The target is the bacterial protein TusB: MLHIVNKSPYERNSLESCLRLAAKGSKVLLIEDAVTAAVRDGAFAAKLGAALQQVEVYALVPDLAARGLKDRVLPGVRLVDYGGFVDLVAESNPVQSWL

The starting binder is a nanobody: QVQLVESGGGMVQPGGSLRLSCAASGFTSRIVLQSWVRRAPGKGPEWVSTIYLLYGDTSYADSVKGRFTISRDNAKNTLYLQMNSLKPEDTALYYCTAFALIPGPGEEGEPLYWGQGTQVTVSS

Predicted structure:
């Protein structure tokens, strides 16, 4: 199962709800402002780090780059470019969005 | 109703050119990005190119870099793929896709929309 989150955890509880409900071995894709959750010095880093033991977490590189965060990503978070994003979404069934 | 309608496919000789079009309609949520994905006979889907609507960034698979150009006319809600210097290995069914987020927390659905595809055949 692939979960997609686009809102910052500092704006909404969507990512927290996603991580609480996601089955072990699920994939979580962070896009747009949600990539700010993956910053290693951020307030959400501990929660995301714990979740990495249960789920795979991906962050879209262009969204990180647009926010100046490419060099600040928490270890264990996987980076995808546009091609990787499309492949991940296209090969997954089902997909859930968390707005 | 959401629709993606491709056109512009056909038969061309190696070295030829084609321009694919994809008209989008019926979207009620924001389109995040659009892509071209192709399926050659007997093969799985292969990503070709993406345009990210917010930034205008484009990206290409290595196999098409320098030969293909993705673009979008935002006023017409139409995606294009200019294909130059075509090779037999470019023969495939070309799909237009759009990624648009489904409103509402925890809603199931397919946020990736696909057209029906347009056939491109490159042969002597």
């Amino acid at each position: 199962m692939l979960h997609i989150v686009n809102k910052s955890p500092y704006e909404r509880n969507s990512l927290e709800s996603c991580l609480r409900l996601a089955a072990k071995g699920s994939k979580v894709l962070l896009i747009e402002d949600a990539v700010t959750a993956a910053v290693r010095d951020g307030a959400f880093a501990a929660k995301l780090g714990a979740a990495l033991q249960q789920v795979e977490v991906y962050a879209l590189v262009p969204d990180l780059a647009a926010r100046g965060l490419k060099d600040r990503v928490l270890p264990g978070v996987r980076l995808v470019d546009y091609g990787g994003f499309v492949d991940l979404v296209a090969e997954s069934n089902p997909v859930q969005s968390w707005l | 109703q959401v629709q993606l309608v491709e056109s512009g496919g056909g038969m061309v000789q190696p070295g030829g050119s084609l321009r694919l079009s994809c008209a989008a309609s019926g979207f009620t949520s924001r389109i995040v990005l659009q892509s071209w994905v192709r399926r050659a006979p007997g093969k799985g889907p292969e990503w070709v190119s993406t345009i990210y609507l917010l930034y205008g960034d484009t990206s290409y698979a290595d196999s098409v870099k320098g030969r293909f150009t993705i673009s979008r006319d935002n006023a017409k809600n139409t995606l294009y793929l200019q294909m130059n210097s075509l090779k037999p290995e470019d023969t495939a069914l070309y799909y237009c896709t759009a990624f648009a987020l489904i409103p509402g927390p925890g809603e199931e659905g397919e946020p990736l929309y696909w057209g029906q595809g347009t056939q491109v055949t490159v042969s002597s």

All structures and changes in binding described here are computed, not measured.

What happens with Glu108→Pro and Glu110→Lys together in the binder's CDR3 loop? Glu108 rests against TusB's Gln96, and Glu110 grazes its Asn93.

Prediction: Binding is expected to stay about the same, so the starting design remains the template, the best design so far. Pro108 only skims target residues Pro94 to Gln96, and Lys110 still grazes Asn93. Elsewhere, the binder's Tyr55 loses its hydrogen bonds to TusB's Asp63 and Arg67.

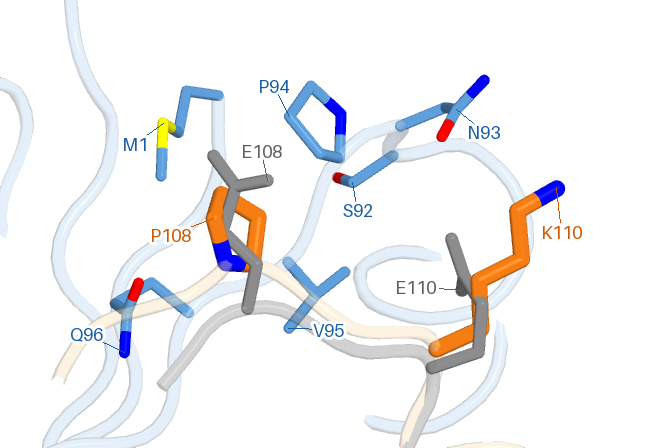
Glu108→Pro and Glu110→Lys near TusB's Ser92 to Gln96, with old side chains gray, new ones orange and target residues blue. Dashes in these pictures mark polar contacts in a single prediction; the text counts only contacts that most of the models share.

What about Asp57→Tyr in CDR2, where the aspartate lies against TusB's Tyr82?

Prediction: The mutation is computed to be unfavorable, and the mutant cannot be placed reliably on the target. There may be too little room for a second ring beside Tyr82.

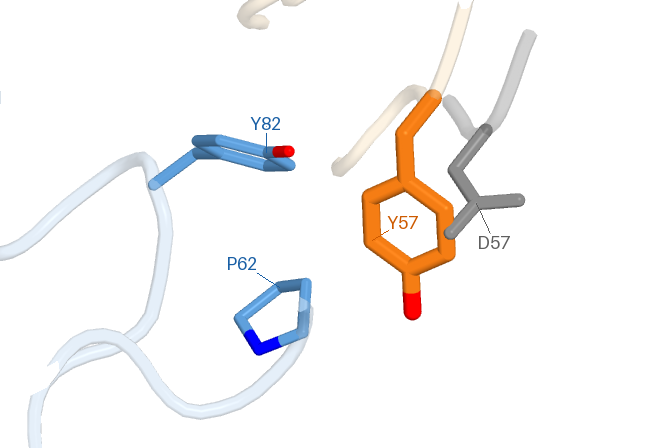
Asp57→Tyr beside TusB's Pro62 and Tyr82.

Does Leu53→Ile matter, at a CDR2 position with no consistent target contact?

Prediction: Predicted affinity decreases, and the binding mode becomes uncertain. Contacts do not explain this, though branching nearer the backbone might alter the loop's shape.

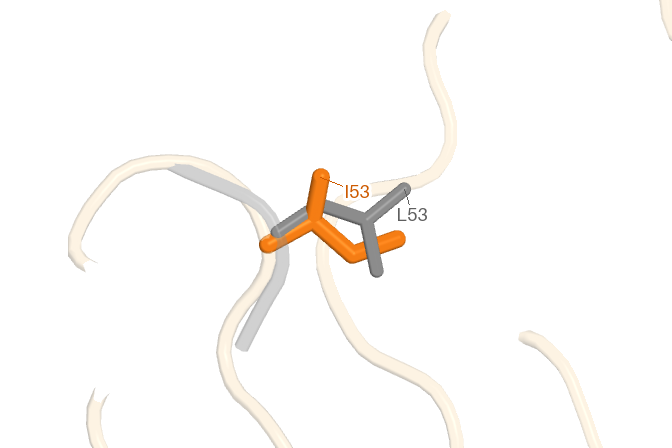
Leu53→Ile, with no target residue close enough to be drawn.

How does Leu33→His fare in CDR1, where the leucine meets TusB's Phe85?

Prediction: It is predicted to weaken binding, and no well-defined complex emerges. A polar ring is probably a poorer partner for phenylalanine than leucine is.

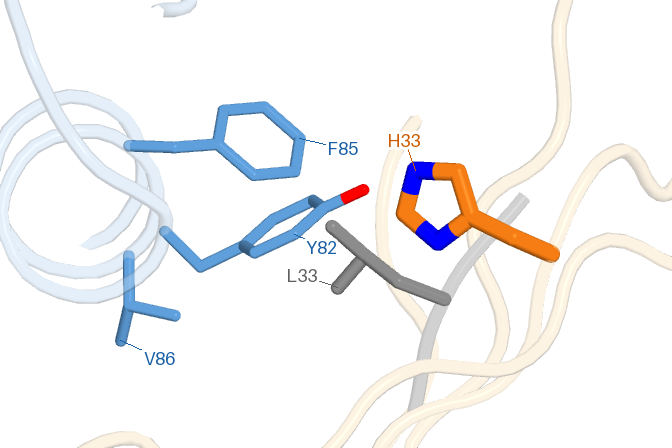
Leu33→His near TusB's Tyr82, Phe85 and Val86.

What does Glu110→Lys do alone, reversing the charge that grazes TusB's Asn93?

Prediction: It is predicted to improve binding, and this mutant becomes the template. Lys110 has no lasting target contact, while the binder's Gly106 loses a backbone hydrogen bond to TusB's Ser97 and its Glu108 leaves TusB's Gln96. These contacts do not account for the gain. Reducing the loop's negative charge may help, although no benefit appears when Pro108 comes with it.

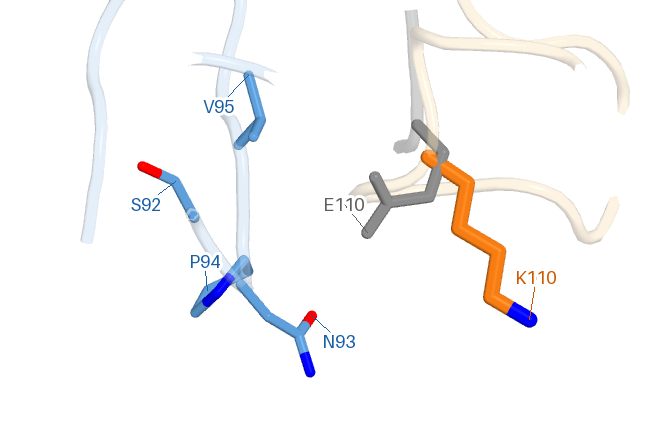
Glu110→Lys alongside TusB's Ser92 to Val95.

What follows from Leu101→Gln in CDR3, where the leucine sits against TusB's Asn6 and Leu99?

Prediction: The predicted effect is strongly negative, leaving the binder's placement unresolved. Glutamine is similar in size but polar, which suggests that this spot needs a hydrophobic side chain.

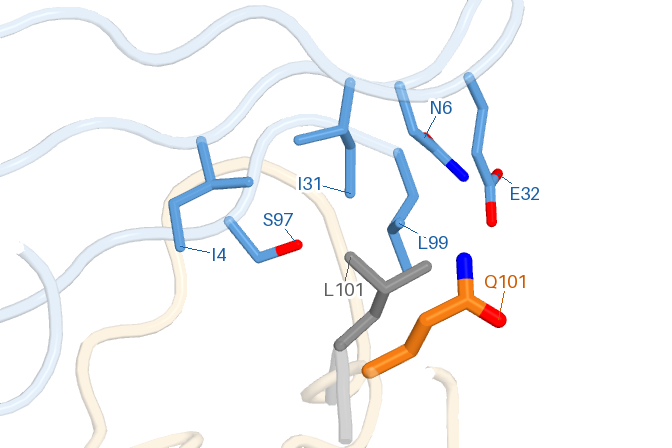
Leu101→Gln among TusB's Asn6, Ile31 and Leu99.

Next door, the binder's Ile102 just brushes TusB's Leu99. What does Ile102→Trp bring?

Prediction: It is predicted to impair binding. No dependable structure shows why, but tryptophan may be too bulky here.

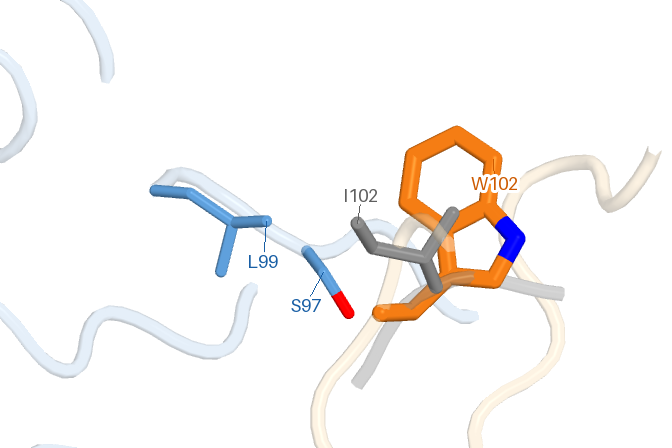
Ile102→Trp near TusB's Ser97 and Leu99.

How about Arg30→Ser in CDR1, where the arginine forms a salt bridge with TusB's Glu32?

Prediction: Predicted affinity decreases. Short, neutral serine keeps no regular contact with the target, so losing the charge pair is the likely cause.

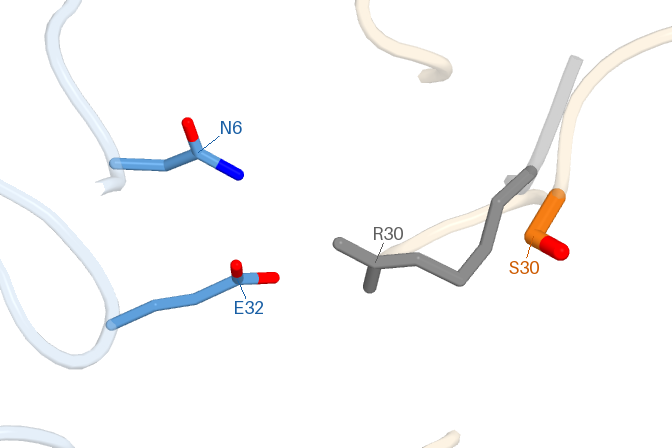
Arg30→Ser near TusB's Asn6 and Glu32.

How does Asp57→Tyr behave in the template carrying Lys110? Here the aspartate both touches TusB's Tyr82 and hydrogen-bonds to it.

Prediction: It is computed to be highly unfavorable, again without a trustworthy binding mode. Both attempts suggest that a small polar residue suits this position better than a large ring.

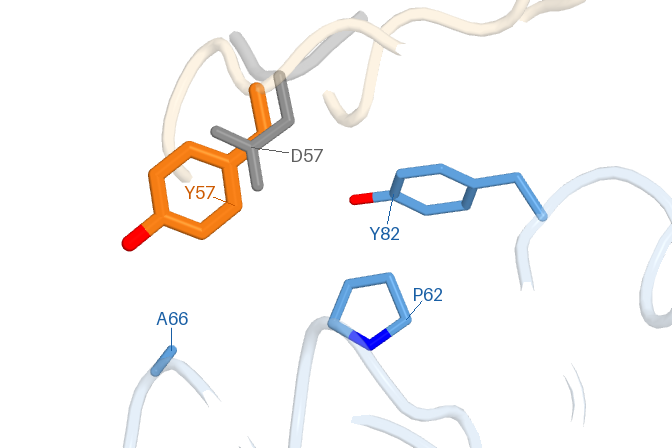
Asp57→Tyr with TusB's Pro62, Ala66 and Tyr82.

What if Leu33→Glu is paired with Pro111→Phe? The leucine contacts TusB's Tyr82 and Phe85, and the CDR3 proline leans on its Val95.

Prediction: The pair is predicted to weaken binding greatly, and the complex is poorly defined. A charge against aromatic rings could be costly, as could replacing a compact, rigid proline, but the effects cannot be separated.

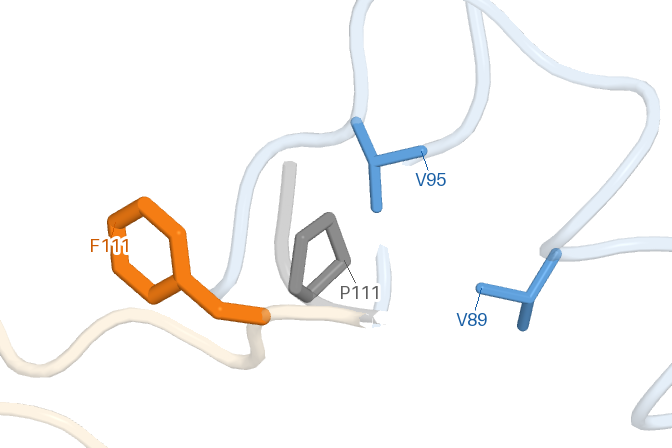
Pro111→Phe near TusB's Val89 and Val95, with the mutant laid onto the template's pose.

What comes of Val32→Ile in CDR1, where the valine lightly touches TusB's Glu32?

Prediction: Predicted affinity is essentially unchanged, and valine stays. Isoleucine reaches TusB's Ile31 as well as Glu32, but apparently too faintly to matter.

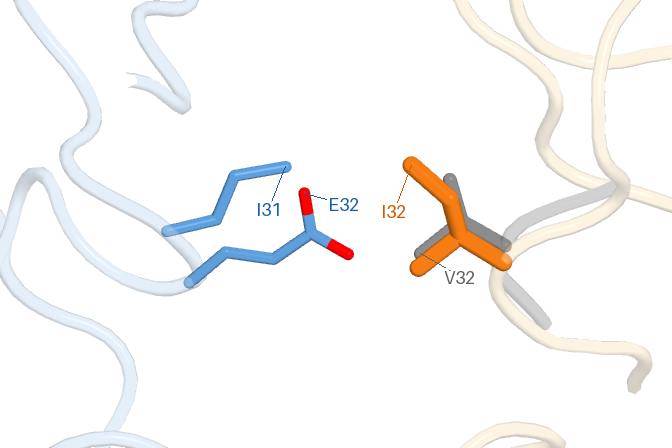
Val32→Ile beside TusB's Ile31 and Glu32.

And Gly109→Val in CDR3, where the glycine makes glancing contact with TusB's Val95?

Prediction: The predicted effect is negative. Valine makes the same faint contact, so the cost may lie in the loop, which could depend on backbone angles that glycine adopts easily.

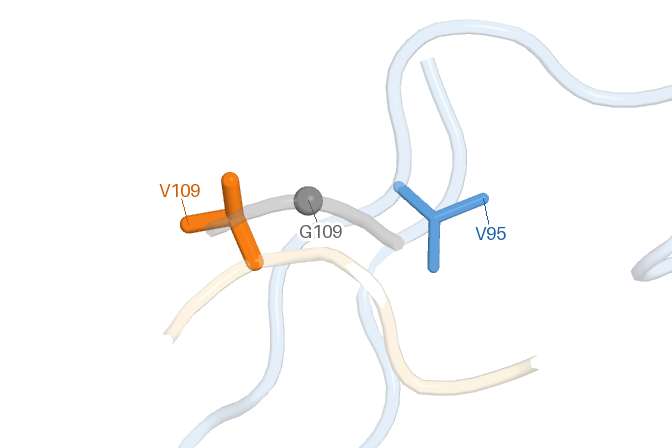
Gly109→Val near TusB's Val95, with the old binder laid onto the new pose.

What does Tyr52→Arg do in CDR2? The tyrosine lies against TusB's Asp63 and Tyr82 and hydrogen-bonds to the aspartate.

Prediction: Predicted affinity increases, and Arg52 joins the template. It forms salt bridges with TusB's Glu32 and Asp63, keeps the contact with Tyr82 and adds a hydrogen bond to it. A positive charge between two acids probably outweighs the contacts that the binder's Tyr55 loses with TusB's Ala66 and Arg67.

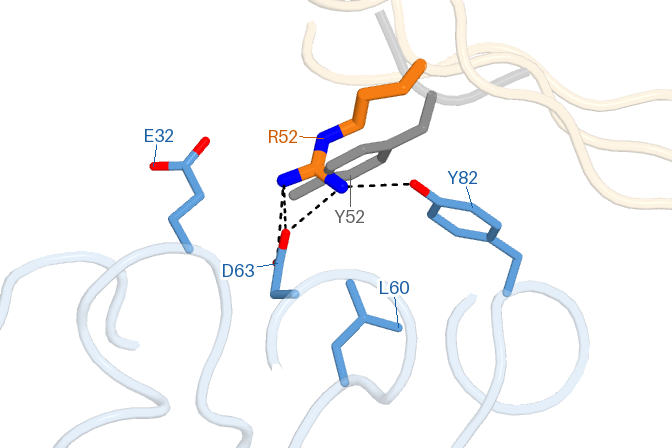
Tyr52→Arg among TusB's Glu32, Asp63 and Tyr82.

How does Ile102→Glu fare, now that the isoleucine rests against TusB's Leu99?

Prediction: The computed effect is neutral, and the template keeps isoleucine. Glutamate hardly reaches Leu99, suggesting that close contact here contributes little.

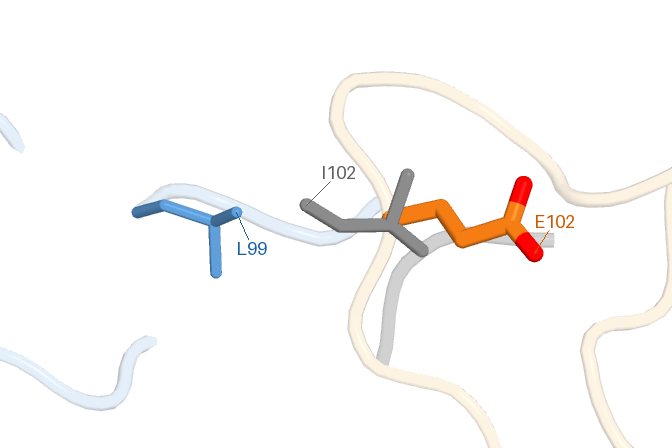
Ile102→Glu next to TusB's Leu99.

What about Arg52→Trp with Pro111→Val? The arginine engages TusB's Glu32, Asp63 and Tyr82, while the proline contacts its Val89 and Val95.

Prediction: Together they are predicted to impair binding severely, with no reliable placement on TusB. Tryptophan cannot form salt bridges and valine lacks proline's backbone constraint, so either or both could be responsible.

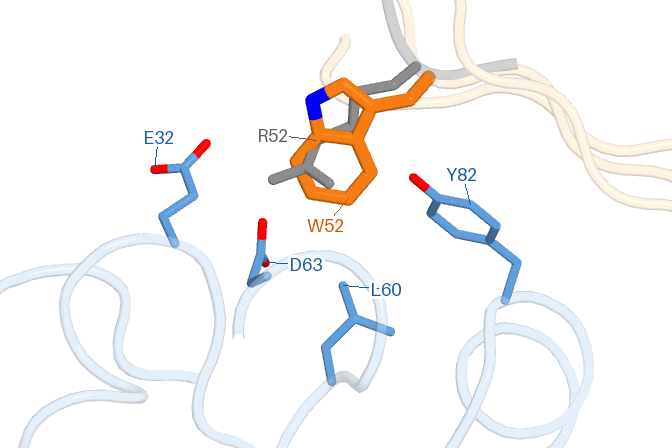
Arg52→Trp among TusB's Glu32, Asp63 and Tyr82.

What happens when Val32→Tyr accompanies Leu112→Phe? In this template the valine has no persistent target contact, and the CDR3 leucine sits on TusB's Val89 and Ala90.

Prediction: The combination is predicted to strengthen binding, and both mutations enter the template. Tyr32 lies against TusB's Ile31 and Glu32, hydrogen-bonding to the latter, while Phe112 covers Val86 as well as Val89 and Ala90 on a target helix. The binder's Leu101 gains contact with TusB's Ile31, and its Arg52 gives up the salt bridge to Glu32. The larger rings plausibly fill out the interface, though neither can be credited alone.

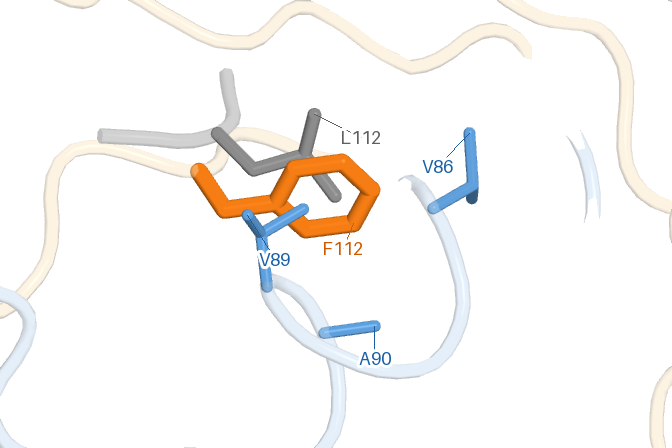
Leu112→Phe against TusB's Val86, Val89 and Ala90.

What is the effect of Gly109→Phe, with the glycine now making a backbone-to-backbone hydrogen bond to TusB's Val95?

Prediction: It is computed to be unfavorable, although that bond survives. Contacts shift elsewhere: the binder's Leu101 loses TusB's Ile31 and Ser97, and its Ile102 trades contact with TusB's Leu99 for a backbone hydrogen bond to Ser97. Binder residues Tyr55 and Glu108 pick up TusB's Glu32 and Met1, respectively, apparently without compensating. As with valine, a side chain here may disturb the loop.

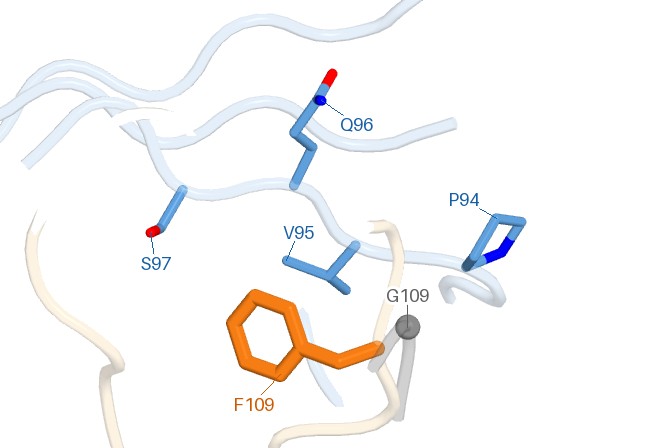
Gly109→Phe alongside TusB's Pro94 to Ser97.

What does Arg52→Tyr do, restoring the original residue? The arginine currently pairs with TusB's Asp63 and both touches and hydrogen-bonds to its Tyr82.

Prediction: Predicted affinity decreases sharply, and the binding mode is no longer clear. Losing the salt bridge probably contributes, but earlier templates accommodate tyrosine, so the size of the penalty seems to depend on the other mutations now present.

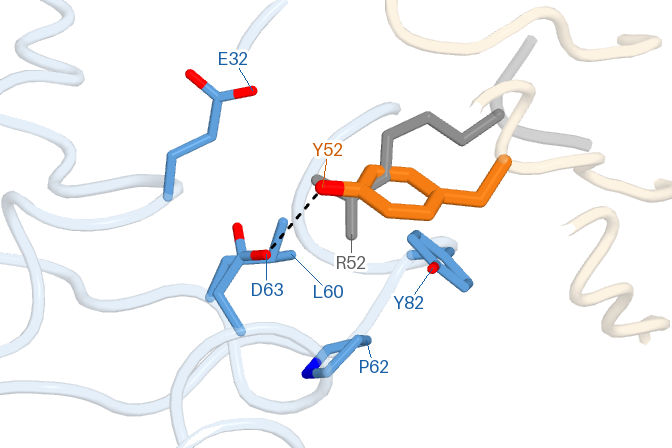
Arg52→Tyr near TusB's Glu32, Asp63 and Tyr82.

How does Phe112→Arg fare, where the ring covers TusB's Val86, Val89 and Ala90?

Prediction: The predicted effect is large and negative, with no convincing complex. This nonpolar patch likely offers nothing to offset burying a charge.

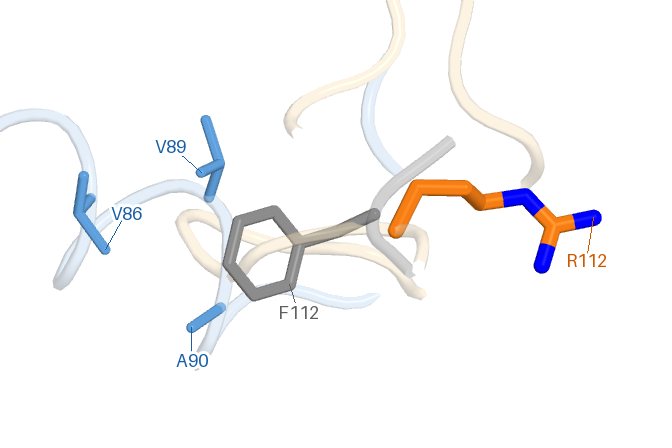
Phe112→Arg near TusB's Val86, Val89 and Ala90, with the mutant laid onto the template's pose.

The best design overall carries Val32→Tyr, Tyr52→Arg, Glu110→Lys and Leu112→Phe. Its interface is modelled with confidence, and it is predicted to bind far better than the starting nanobody.

Its sequence is: QVQLVESGGGMVQPGGSLRLSCAASGFTSRIYLQSWVRRAPGKGPEWVSTIRLLYGDTSYADSVKGRFTISRDNAKNTLYLQMNSLKPEDTALYYCTAFALIPGPGEEGKPFYWGQGTQVTVSS

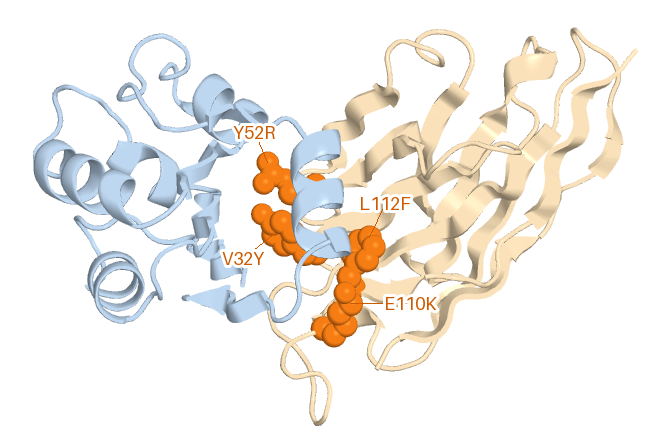
The final complex, with TusB pale blue, the binder pale orange and the side chains that differ from the start as orange spheres.

The predictions favor a binder that covers TusB's helix from Tyr82 to Ala90 with hydrophobic side chains, here Leu33, the framework's Trp47, Phe99 and Phe112. In CDR3, Leu101 extends that nonpolar surface to the target's Ile31 and Leu99, while Gly109 and Pro111 meet its strand at Val95 through a backbone hydrogen bond and close packing.

Around this core, they favor partners for TusB's polar groups: the binder's Arg52 for Asp63, its small Asp57 for Tyr82, and its Tyr32, tested only together with Phe112, for Glu32. Arginine is preferred to serine at binder position 30, although its salt bridge is not among the final contacts. Lysine is preferred to glutamate at 110, where it ends up hydrogen-bonding to the backbone of TusB's Ser92.

On the binder, the predictions argue against polar or charged residues at 33, 101 and 112, bulky rings at 57 and 102, and replacing Gly109 or Arg52. Even Leu53, with no regular target contact, appears better left as leucine than swapped for isoleucine.